# Antibody Fv variants against a Bacillaceae DUF2922 protein

The binder covers a helix on the target, the hydrophobic strand residues beside it, and the more polar loops at its ends. The target is a DUF2922 domain-containing protein from Bacillaceae, possibly one domain of it, and the binder is an antibody Fv.

Target sequence: MTKRLELIFENEMGGNVTLTLDNPVYPANPVVISSAMDSIVAQNVFTSTGGEIKAKKAARIVDRTVEVIDI

Starting design: VH: EVQLVQSGAEVKKPGASVKVSCKASGYTGPLAYYHWVRQAPGQGLEWIGYILTYLGIITYARKFQGRVTMTADTSTSTVYMELSSLRSEDTAVYYCARTSDEGPEPEYYWGQGTLVTVSS VL: DVQVTQSPSSLSASVGDRVTITCRSSQSLLSSKGKNLLSWYLHKPGKAPQLLIYEASNRASGVPDRFSGSGSGTDFTLTISSLQPEDFATYYCQQTKYTPYTFGQGTKVEIK

Structure prediction before any mutation:
């Protein structure tokens, strides 16, 4: 199973911008992740169609599992 | 105090690759931006790209896209820049620089530089 | 790419002179958080670059008071209020709002 880290930010227009990272460091360290998101906002690392990234909103690990049904 | 120590000078032929290392010594957190900057003889400073450690976020200047690869080994506090398909105009001093917002002031540390000479 | 252009390309000065170097950006460097994302560096041959000023006007730790930065948006200035012997170097501005984080072409400050 492949874990993905989603970093969710708010842009200047109030829209959500999600940065998705494959194969993140796991277990996730919430203090380091929060600091990384603050740095991304402060350093203006990327922009969106709704403008610059203004604030961090959330971070989550998405872990997808698939159960094959034998038919 | 953090110091960045880079690998030694390299002499390469056109078409080869070079991999420069940058090791942080002293106490460092897992999260930092490591930038690579070069200066060719008689030229100004040129930004190549960065890697944000821990997350593995990488950005390269378009000029180097496809020829540069940046990696990090967090267990040894070392980052690497590999430049492939070398040309004579890639002769330069290559610097790594570490920036982070850990602590009361931003950290801004530079390595000593690595001379890469590309000649036939 | 954002272009940053320094003026002058070189200058000659004496110890004690006031020196002013300008940096102009092709786009505004003012972020949505109210910070001007422009840094100033000092670079001497054989040495690593040294950060002097970040966010247009903040002196980096250990940088003497004679160095100051000002400006906003597209026009920025580095001022050395009283030039010292150790200040003869090449100075670079760098914008850090948009990748690639481009440097100015440099200003060489030489002894008269």
């Amino acid at each position: 199973m492949t874990k993905r880290l989603e970093l969710i930010f708010e842009n200047e227009m109030g829209g959500n911008v999600t940065l998705t990272l494959d194969n993140p460091v796991y277990p996730a360290n919430p203090v380091v992740i929060s600091s990384a998101m603050d740095s991304i906002v402060a350093q203006n690392v990327f922009t969106s169609t709704g403008g610059e990234i203004k604030a961090k909103k959330a971070a989550r690990i998405v872990d997808r599992t698939v159960e094959v049904i034998d038919i | 105090e953090v110091q960045l120590v880079q690998s030694g000078a390299e002499v390469k032929k056109p078409g080869a690759s070079v991999k420069v290392s940058c090791k942080a010594s002293g106490y460092t957190g897992p999260l930092a931006y490591y930038h690579w900057v070069r200066q060719a003889p008689g030229q100004g400073l040129e930004w190549i790209g960065y890697i944000l450690t821990y997350l593995g976020i990488i950005t390269y200047a378009r000029k180097f896209q496809g020829r540069v690869t940046m990696t990090a080994d967090t267990s040894t506090s070392t980052v690497y820049m590999e430049l492939s398909s070398l040309r004579s105009e890639d002769t330069a001093v290559y610097y790594c620089a570490r920036t982070s917002d850990e602590g009361p002031e931003p950290e801004y540390y530079w390595g000593q530089g690595t001379l890469v000479t590309v000649s036939s | 790419d954002v272009q940053v252009t320094q003026s002058p390309s070189s200058l000659s000065a004496s110890v004690g002179d006031r020196v002013t170097i300008t940096c102009r950006s092709s786009q505004s460097l003012l972020s949505s958080k109210g910070k001007n994302l422009l840094s100033w560096y000092l670079h001497k041959p054989g040495k690593a670059p040294q950060l002097l000023i970040y966010e247009a006007s903040n002196r980096a730790s250990g940088v003497p008071d004679r160095f100051s930065g000002s400006g906003s948006g597209t026009d920025f200035t580095l001022t050395i209020s009283s030039l010292q012997p150790e200040d003869f170097a090449t100075y670079y501005c760098q914008q850090t709002k948009y990748t690639p984080y481009t440097f100015g072409q440099g200003t060489k400050v030489e002894i008269k």

Every structure and outcome here reflects how a prediction model sees the interface, and none comes from an experiment. Binder residues are marked heavy or light, and numbering runs sequentially along each chain. Each variant is made from and compared with the baseline, the best design up to that point.

## 1. Heavy L55E and light S32Y

Heavy L55E with light S32Y is predicted to bind worse. In the baseline, heavy L55 rests against target L21 and A36, and light S32 hydrogen-bonds to target E52. The variant has no reliable pose. A charge in a hydrophobic patch or a bulky ring at a polar site could each be responsible.

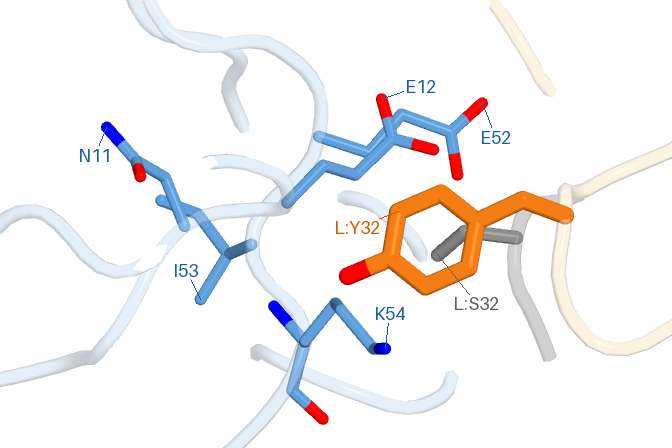
Light S32Y, laid onto the baseline pose near target E12 and E52, with the old side chain gray, the new one orange and target residues blue. Throughout, dashed lines are the polar contacts of just the one model drawn; the text counts only contacts that most of the models share.

## 2. Heavy P30R and Y54R

Computed binding goes down with heavy P30R and Y54R. Both original residues touch target V32, and the tyrosine also meets target V25 and hydrogen-bonds to the target N29 backbone. Arginines probably suit these valines poorly, but the model cannot place the variant with confidence.

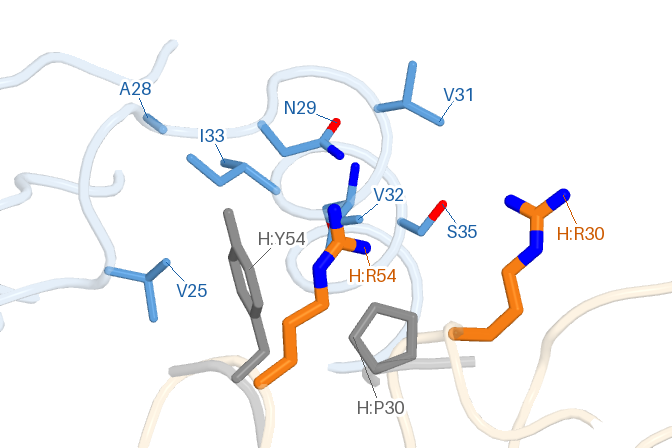
Heavy P30R and Y54R, laid onto the baseline pose near target V25, N29 and V32.

## 3. Light K33D

Light K33D leaves predicted binding about the same. The CDR-L1 lysine hydrogen-bonds to the backbone of target V41 and I53, while aspartate holds no lasting contact. Those bonds appear dispensable. The substitution is not kept.

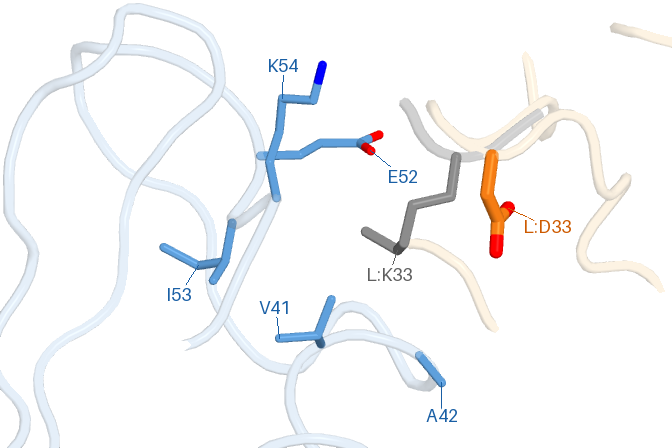
Light K33D beside target V41, E52 and I53.

## 4. Heavy Y54L

Heavy Y54L is expected to reduce affinity. Leucine is hydrophobic, but lacks the ring that covers target V25 and V32 and has no hydroxyl to offer the target N29 backbone. Either loss could matter, and the variant's pose is uncertain.

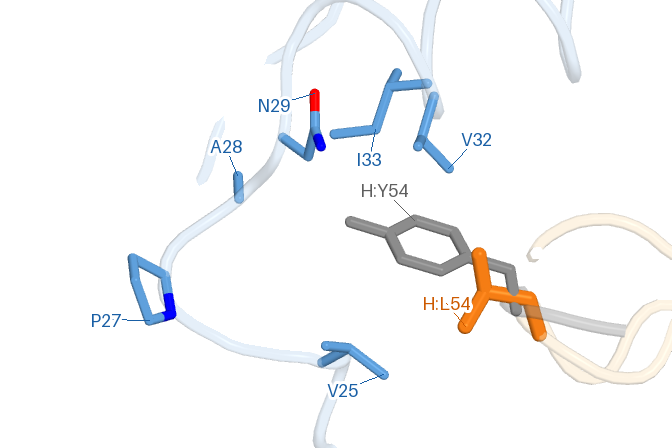
Heavy Y54L near target V25, N29 and V32.

## 5. Heavy L52F and light K97A

Heavy L52F with light K97A ranks level with the baseline and is not kept. Phenylalanine adds target A36 to the existing contact with target I40, while alanine gives up a salt bridge to target E52. Heavy P30 and Y54 also lose some contacts, so gains and losses may cancel.

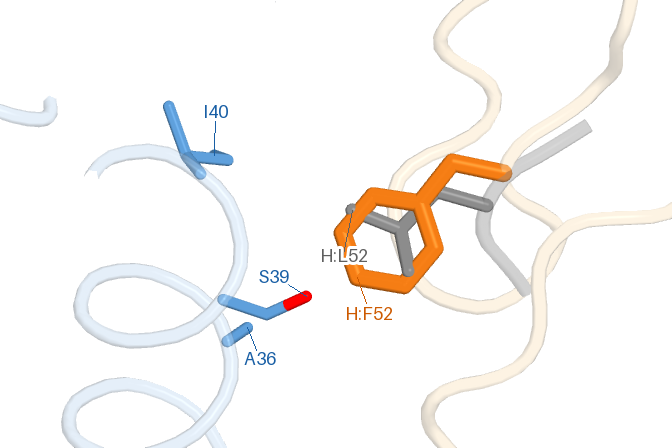
Heavy L52F beside target A36 and I40.

## 6. Heavy I57L and D101T

Heavy I57L with D101T is predicted to bind far better and becomes the baseline. Heavy L57 keeps target L19 and trades target L21 for I40. In CDR-H3, threonine sits against target S39, which aspartate only grazed, and light L37 now reaches target N44. A closer fit to the helix may explain the gain, though neither substitution is tested alone.

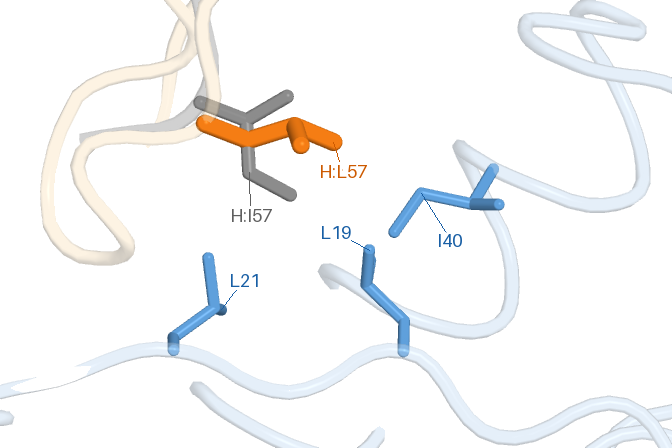
Heavy I57L among target L19, L21 and I40.

## 7. Heavy Y33M and light K33F

By the model, heavy Y33M with light K33F is far less likely to bind. Heavy Y33 hydrogen-bonds to target S39 and lies against target Q43 and V45. Neither new side chain can donate a hydrogen bond as its predecessor did, and no dependable pose emerges. Since light K33D was tolerated, the tyrosine is the likelier loss.

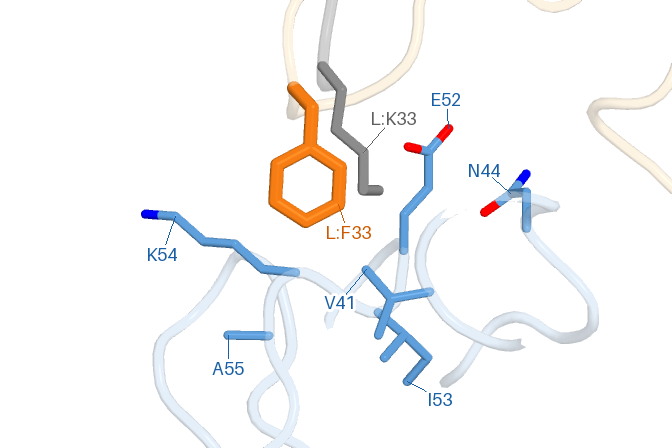
Light K33F near target V41, I53 and K54.

## 8. Light K97R and Y98R

Computed binding holds steady with light K97R and Y98R, and the baseline stays. The salt bridge to target E52 passes from light position 97 to 98, where tyrosine had touched target T47. One CDR-L3 charge seems able to stand in for another.

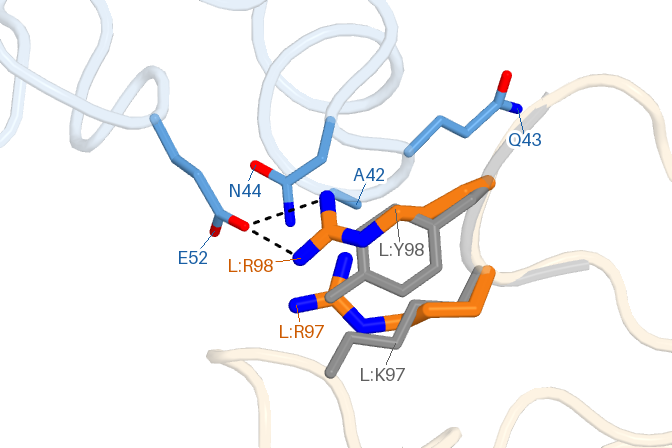
Light K97R and Y98R near target N44 and E52, with the old binder laid onto the new pose.

## 9. Heavy L52I

Heavy L52I ranks worse. Leucine contacts target I40, whereas isoleucine finds no stable partner, and heavy L57 loses that target residue too. Phenylalanine kept this contact in variant 5, so branching close to the backbone may be the problem.

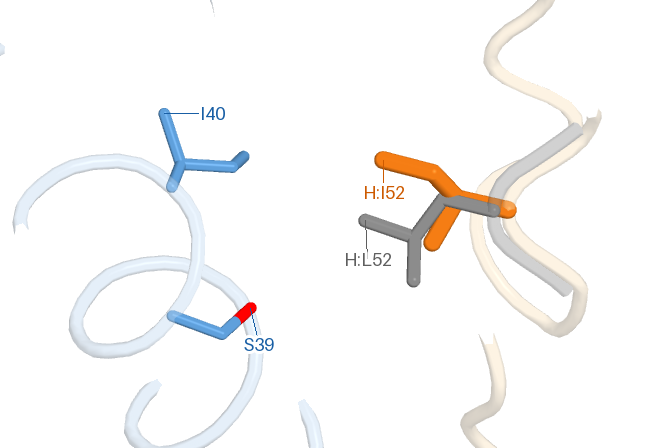
Heavy L52I beside target S39 and I40.

## 10. Light Y101D

Light Y101D is expected to leave affinity about unchanged and is not kept. The tyrosine's hydrogen bond to the target Q43 backbone disappears with nothing in its place, suggesting that it contributes little.

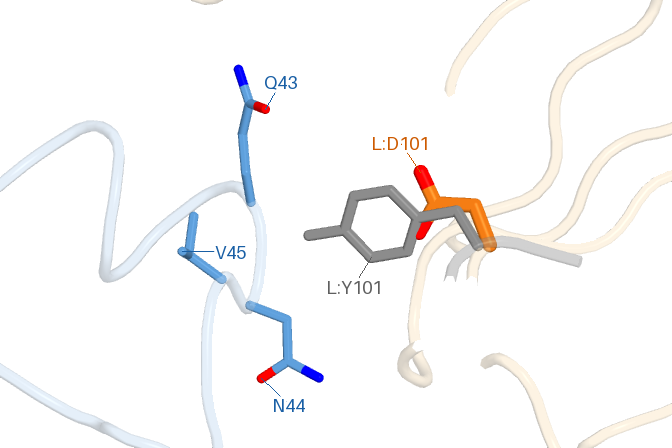
Light Y101D near target Q43, N44 and V45.

## 11. Heavy P30V and light Y101F

Heavy P30V with light Y101F ranks about the same, so the baseline stands. Valine preserves proline's nonpolar contact with target V32. Phenylalanine only brushes target Q43 and V45, and the missing hydrogen bond again seems unimportant.

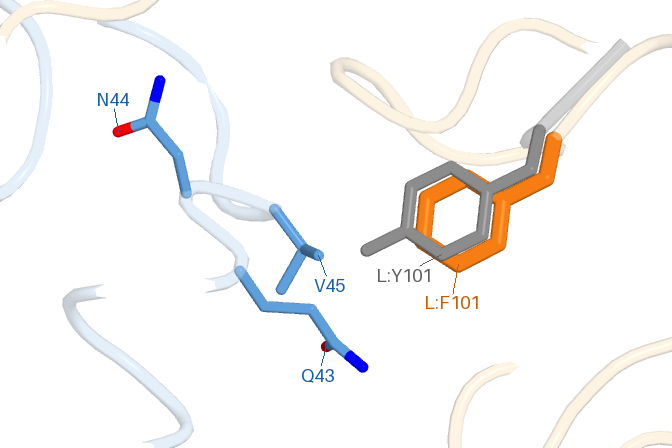
Light Y101F beside target Q43 and V45.

## 12. Heavy Y33T

Computed binding goes down sharply with heavy Y33T. Threonine still touches target Q43 but loses target S39 and V45, and heavy Y54 loses its bond to target N29. A hydroxyl on so short a side chain apparently cannot replace the ring's reach.

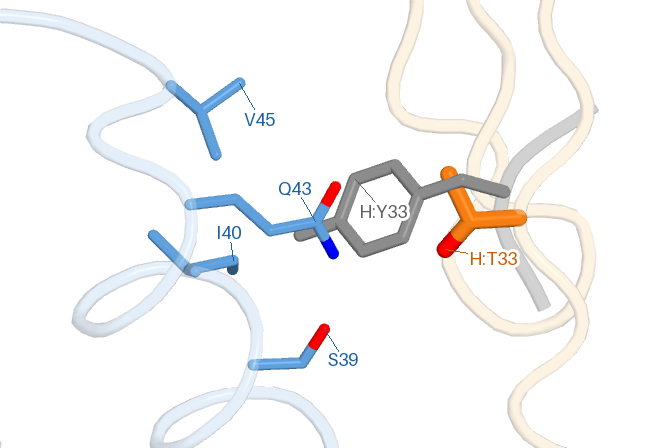
Heavy Y33T facing target S39, Q43 and V45.

## 13. Heavy Y54F and light K33R

Heavy Y54F with light K33R is predicted to bind far worse. Phenylalanine retains the ring but has no hydroxyl for the target N29 backbone, while arginine retains the charge near target V41 and I53 but adds bulk. The hydroxyl is a plausible cause, although paired substitutions and an unreliable pose leave this open.

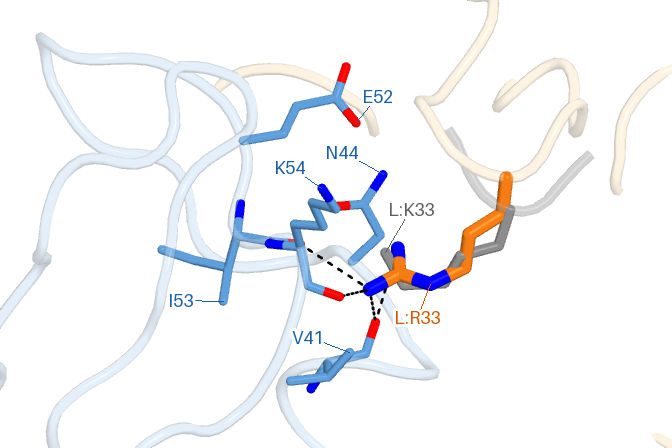
Light K33R near target V41, E52 and I53.

## 14. Heavy Y33W

Heavy Y33W is expected to enhance affinity and is carried forward. Tryptophan keeps the hydrogen bond to target S39 and the contacts with target Q43 and V45, and extends to target I40. The larger ring probably helps by covering more hydrophobic surface while still donating a hydrogen bond.

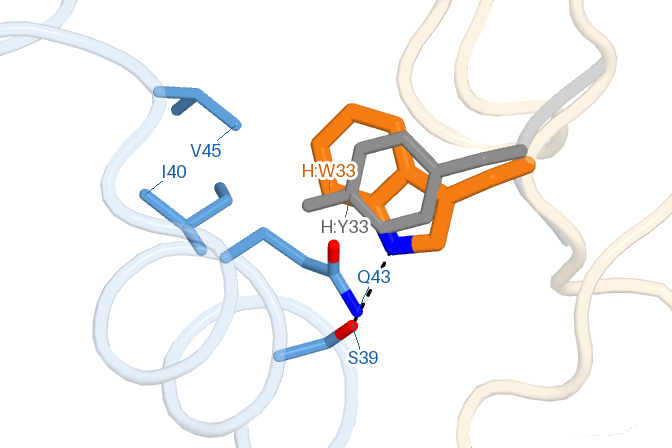
Heavy Y33W facing target S39, I40, Q43 and V45.

## 15. Heavy W33A

Heavy W33A ranks far worse. A methyl group cannot span target S39, I40, Q43 and V45 as tryptophan does. The model settles on no clear pose, consistent with the loss of a central anchor.

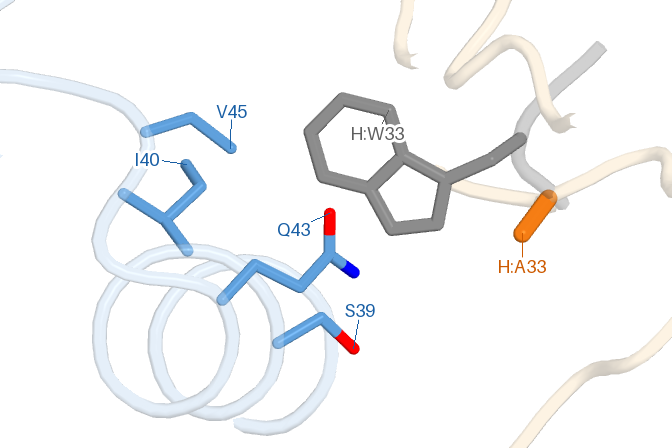
Heavy W33A near target S39, I40, Q43 and V45.

## 16. Heavy W33M

Heavy W33M is much less likely to bind, by the model. Of tryptophan's partners, methionine keeps only target Q43, and new contacts from heavy Y50 and L55 do not compensate. A flexible hydrophobic chain seems insufficient here, which may also account for variant 7.

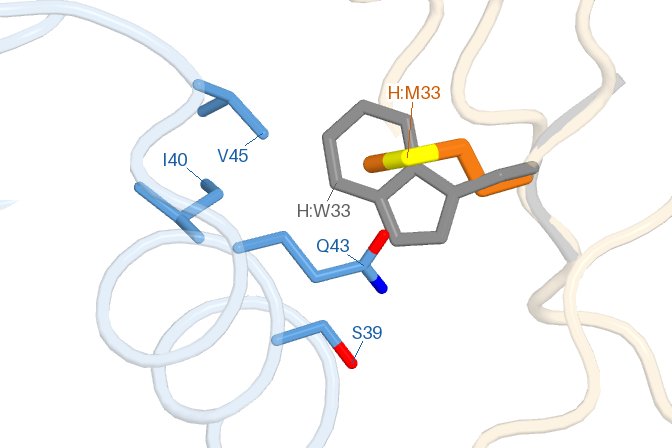
Heavy W33M beside target S39, I40, Q43 and V45.

## 17. Light L37F

Computed binding goes up with light L37F, which joins the baseline. Leucine touches only target N44, while phenylalanine covers target Q43 too, probably fitting the helix end better. Nearby, light S32 gains a hydrogen bond to target E12, and light K33 shifts from target V41 to K54.

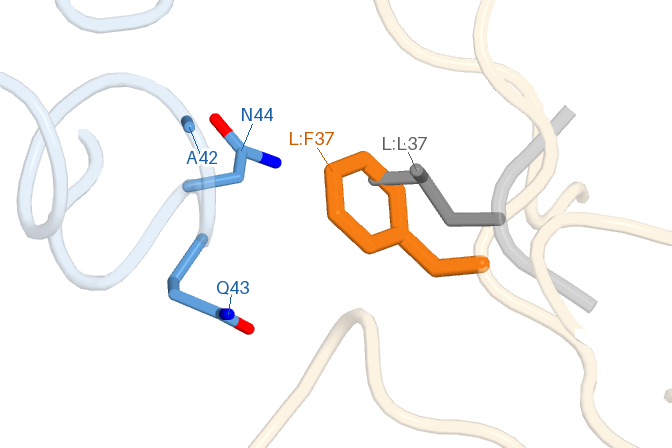
Light L37F beside target Q43 and N44.

## 18. Heavy Y50G

Heavy Y50G is expected to reduce affinity greatly. The tyrosine only skims target V45, so its direct contact does not explain the drop. CDR-L3 gains contacts, but heavy L57, heavy T101 and light F37 lose target L19, S39 and Q43 respectively. The ring may help hold the binding loops in position.

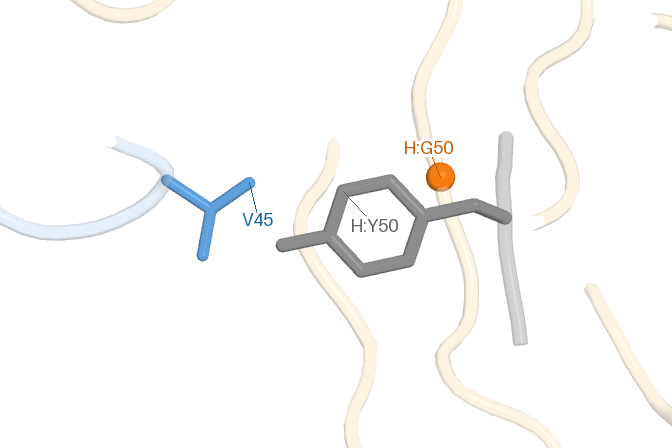
Heavy Y50G near target V45.

## The final design and what the target favors

Variant 17 is the best overall. It carries heavy Y33W, I57L and D101T with light L37F, and is predicted to bind far better than the start, with a confidently modelled interface.

Final design: VH: EVQLVQSGAEVKKPGASVKVSCKASGYTGPLAWYHWVRQAPGQGLEWIGYILTYLGLITYARKFQGRVTMTADTSTSTVYMELSSLRSEDTAVYYCARTSTEGPEPEYYWGQGTLVTVSS VL: DVQVTQSPSSLSASVGDRVTITCRSSQSLLSSKGKNFLSWYLHKPGKAPQLLIYEASNRASGVPDRFSGSGSGTDFTLTISSLQPEDFATYYCQQTKYTPYTFGQGTKVEIK

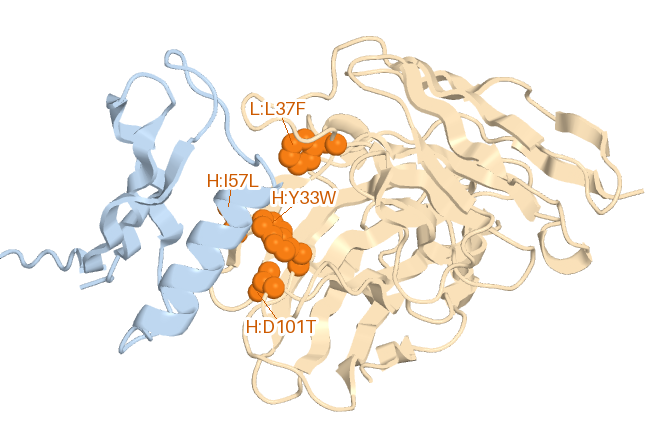
The final complex, with the target pale blue, the binder pale orange and side chains that differ from the start as orange spheres.

The predictions favor a large aromatic hydrogen-bond donor at heavy 33, with tryptophan ahead of tyrosine, to span target S39, I40, Q43 and V45. Leucines at heavy 52, 55 and 57 cover the hydrophobic patch around target L19, L21, A36 and I40. Heavy L57 is favored together with heavy T101, which meets target S39. Tyrosine is preferred at heavy 50 and 54, and phenylalanine at light 37 against target Q43 and N44.

Light 33, 97, 98 and 101 tolerate at least some substitutions, so their polar contacts appear secondary. The predictions argue against small or nonaromatic residues at heavy 33, glycine at heavy 50, isoleucine at heavy 52 and replacing heavy Y54. Less certainly, because the evidence comes from paired substitutions, they also disfavor charges against the target's hydrophobic surface.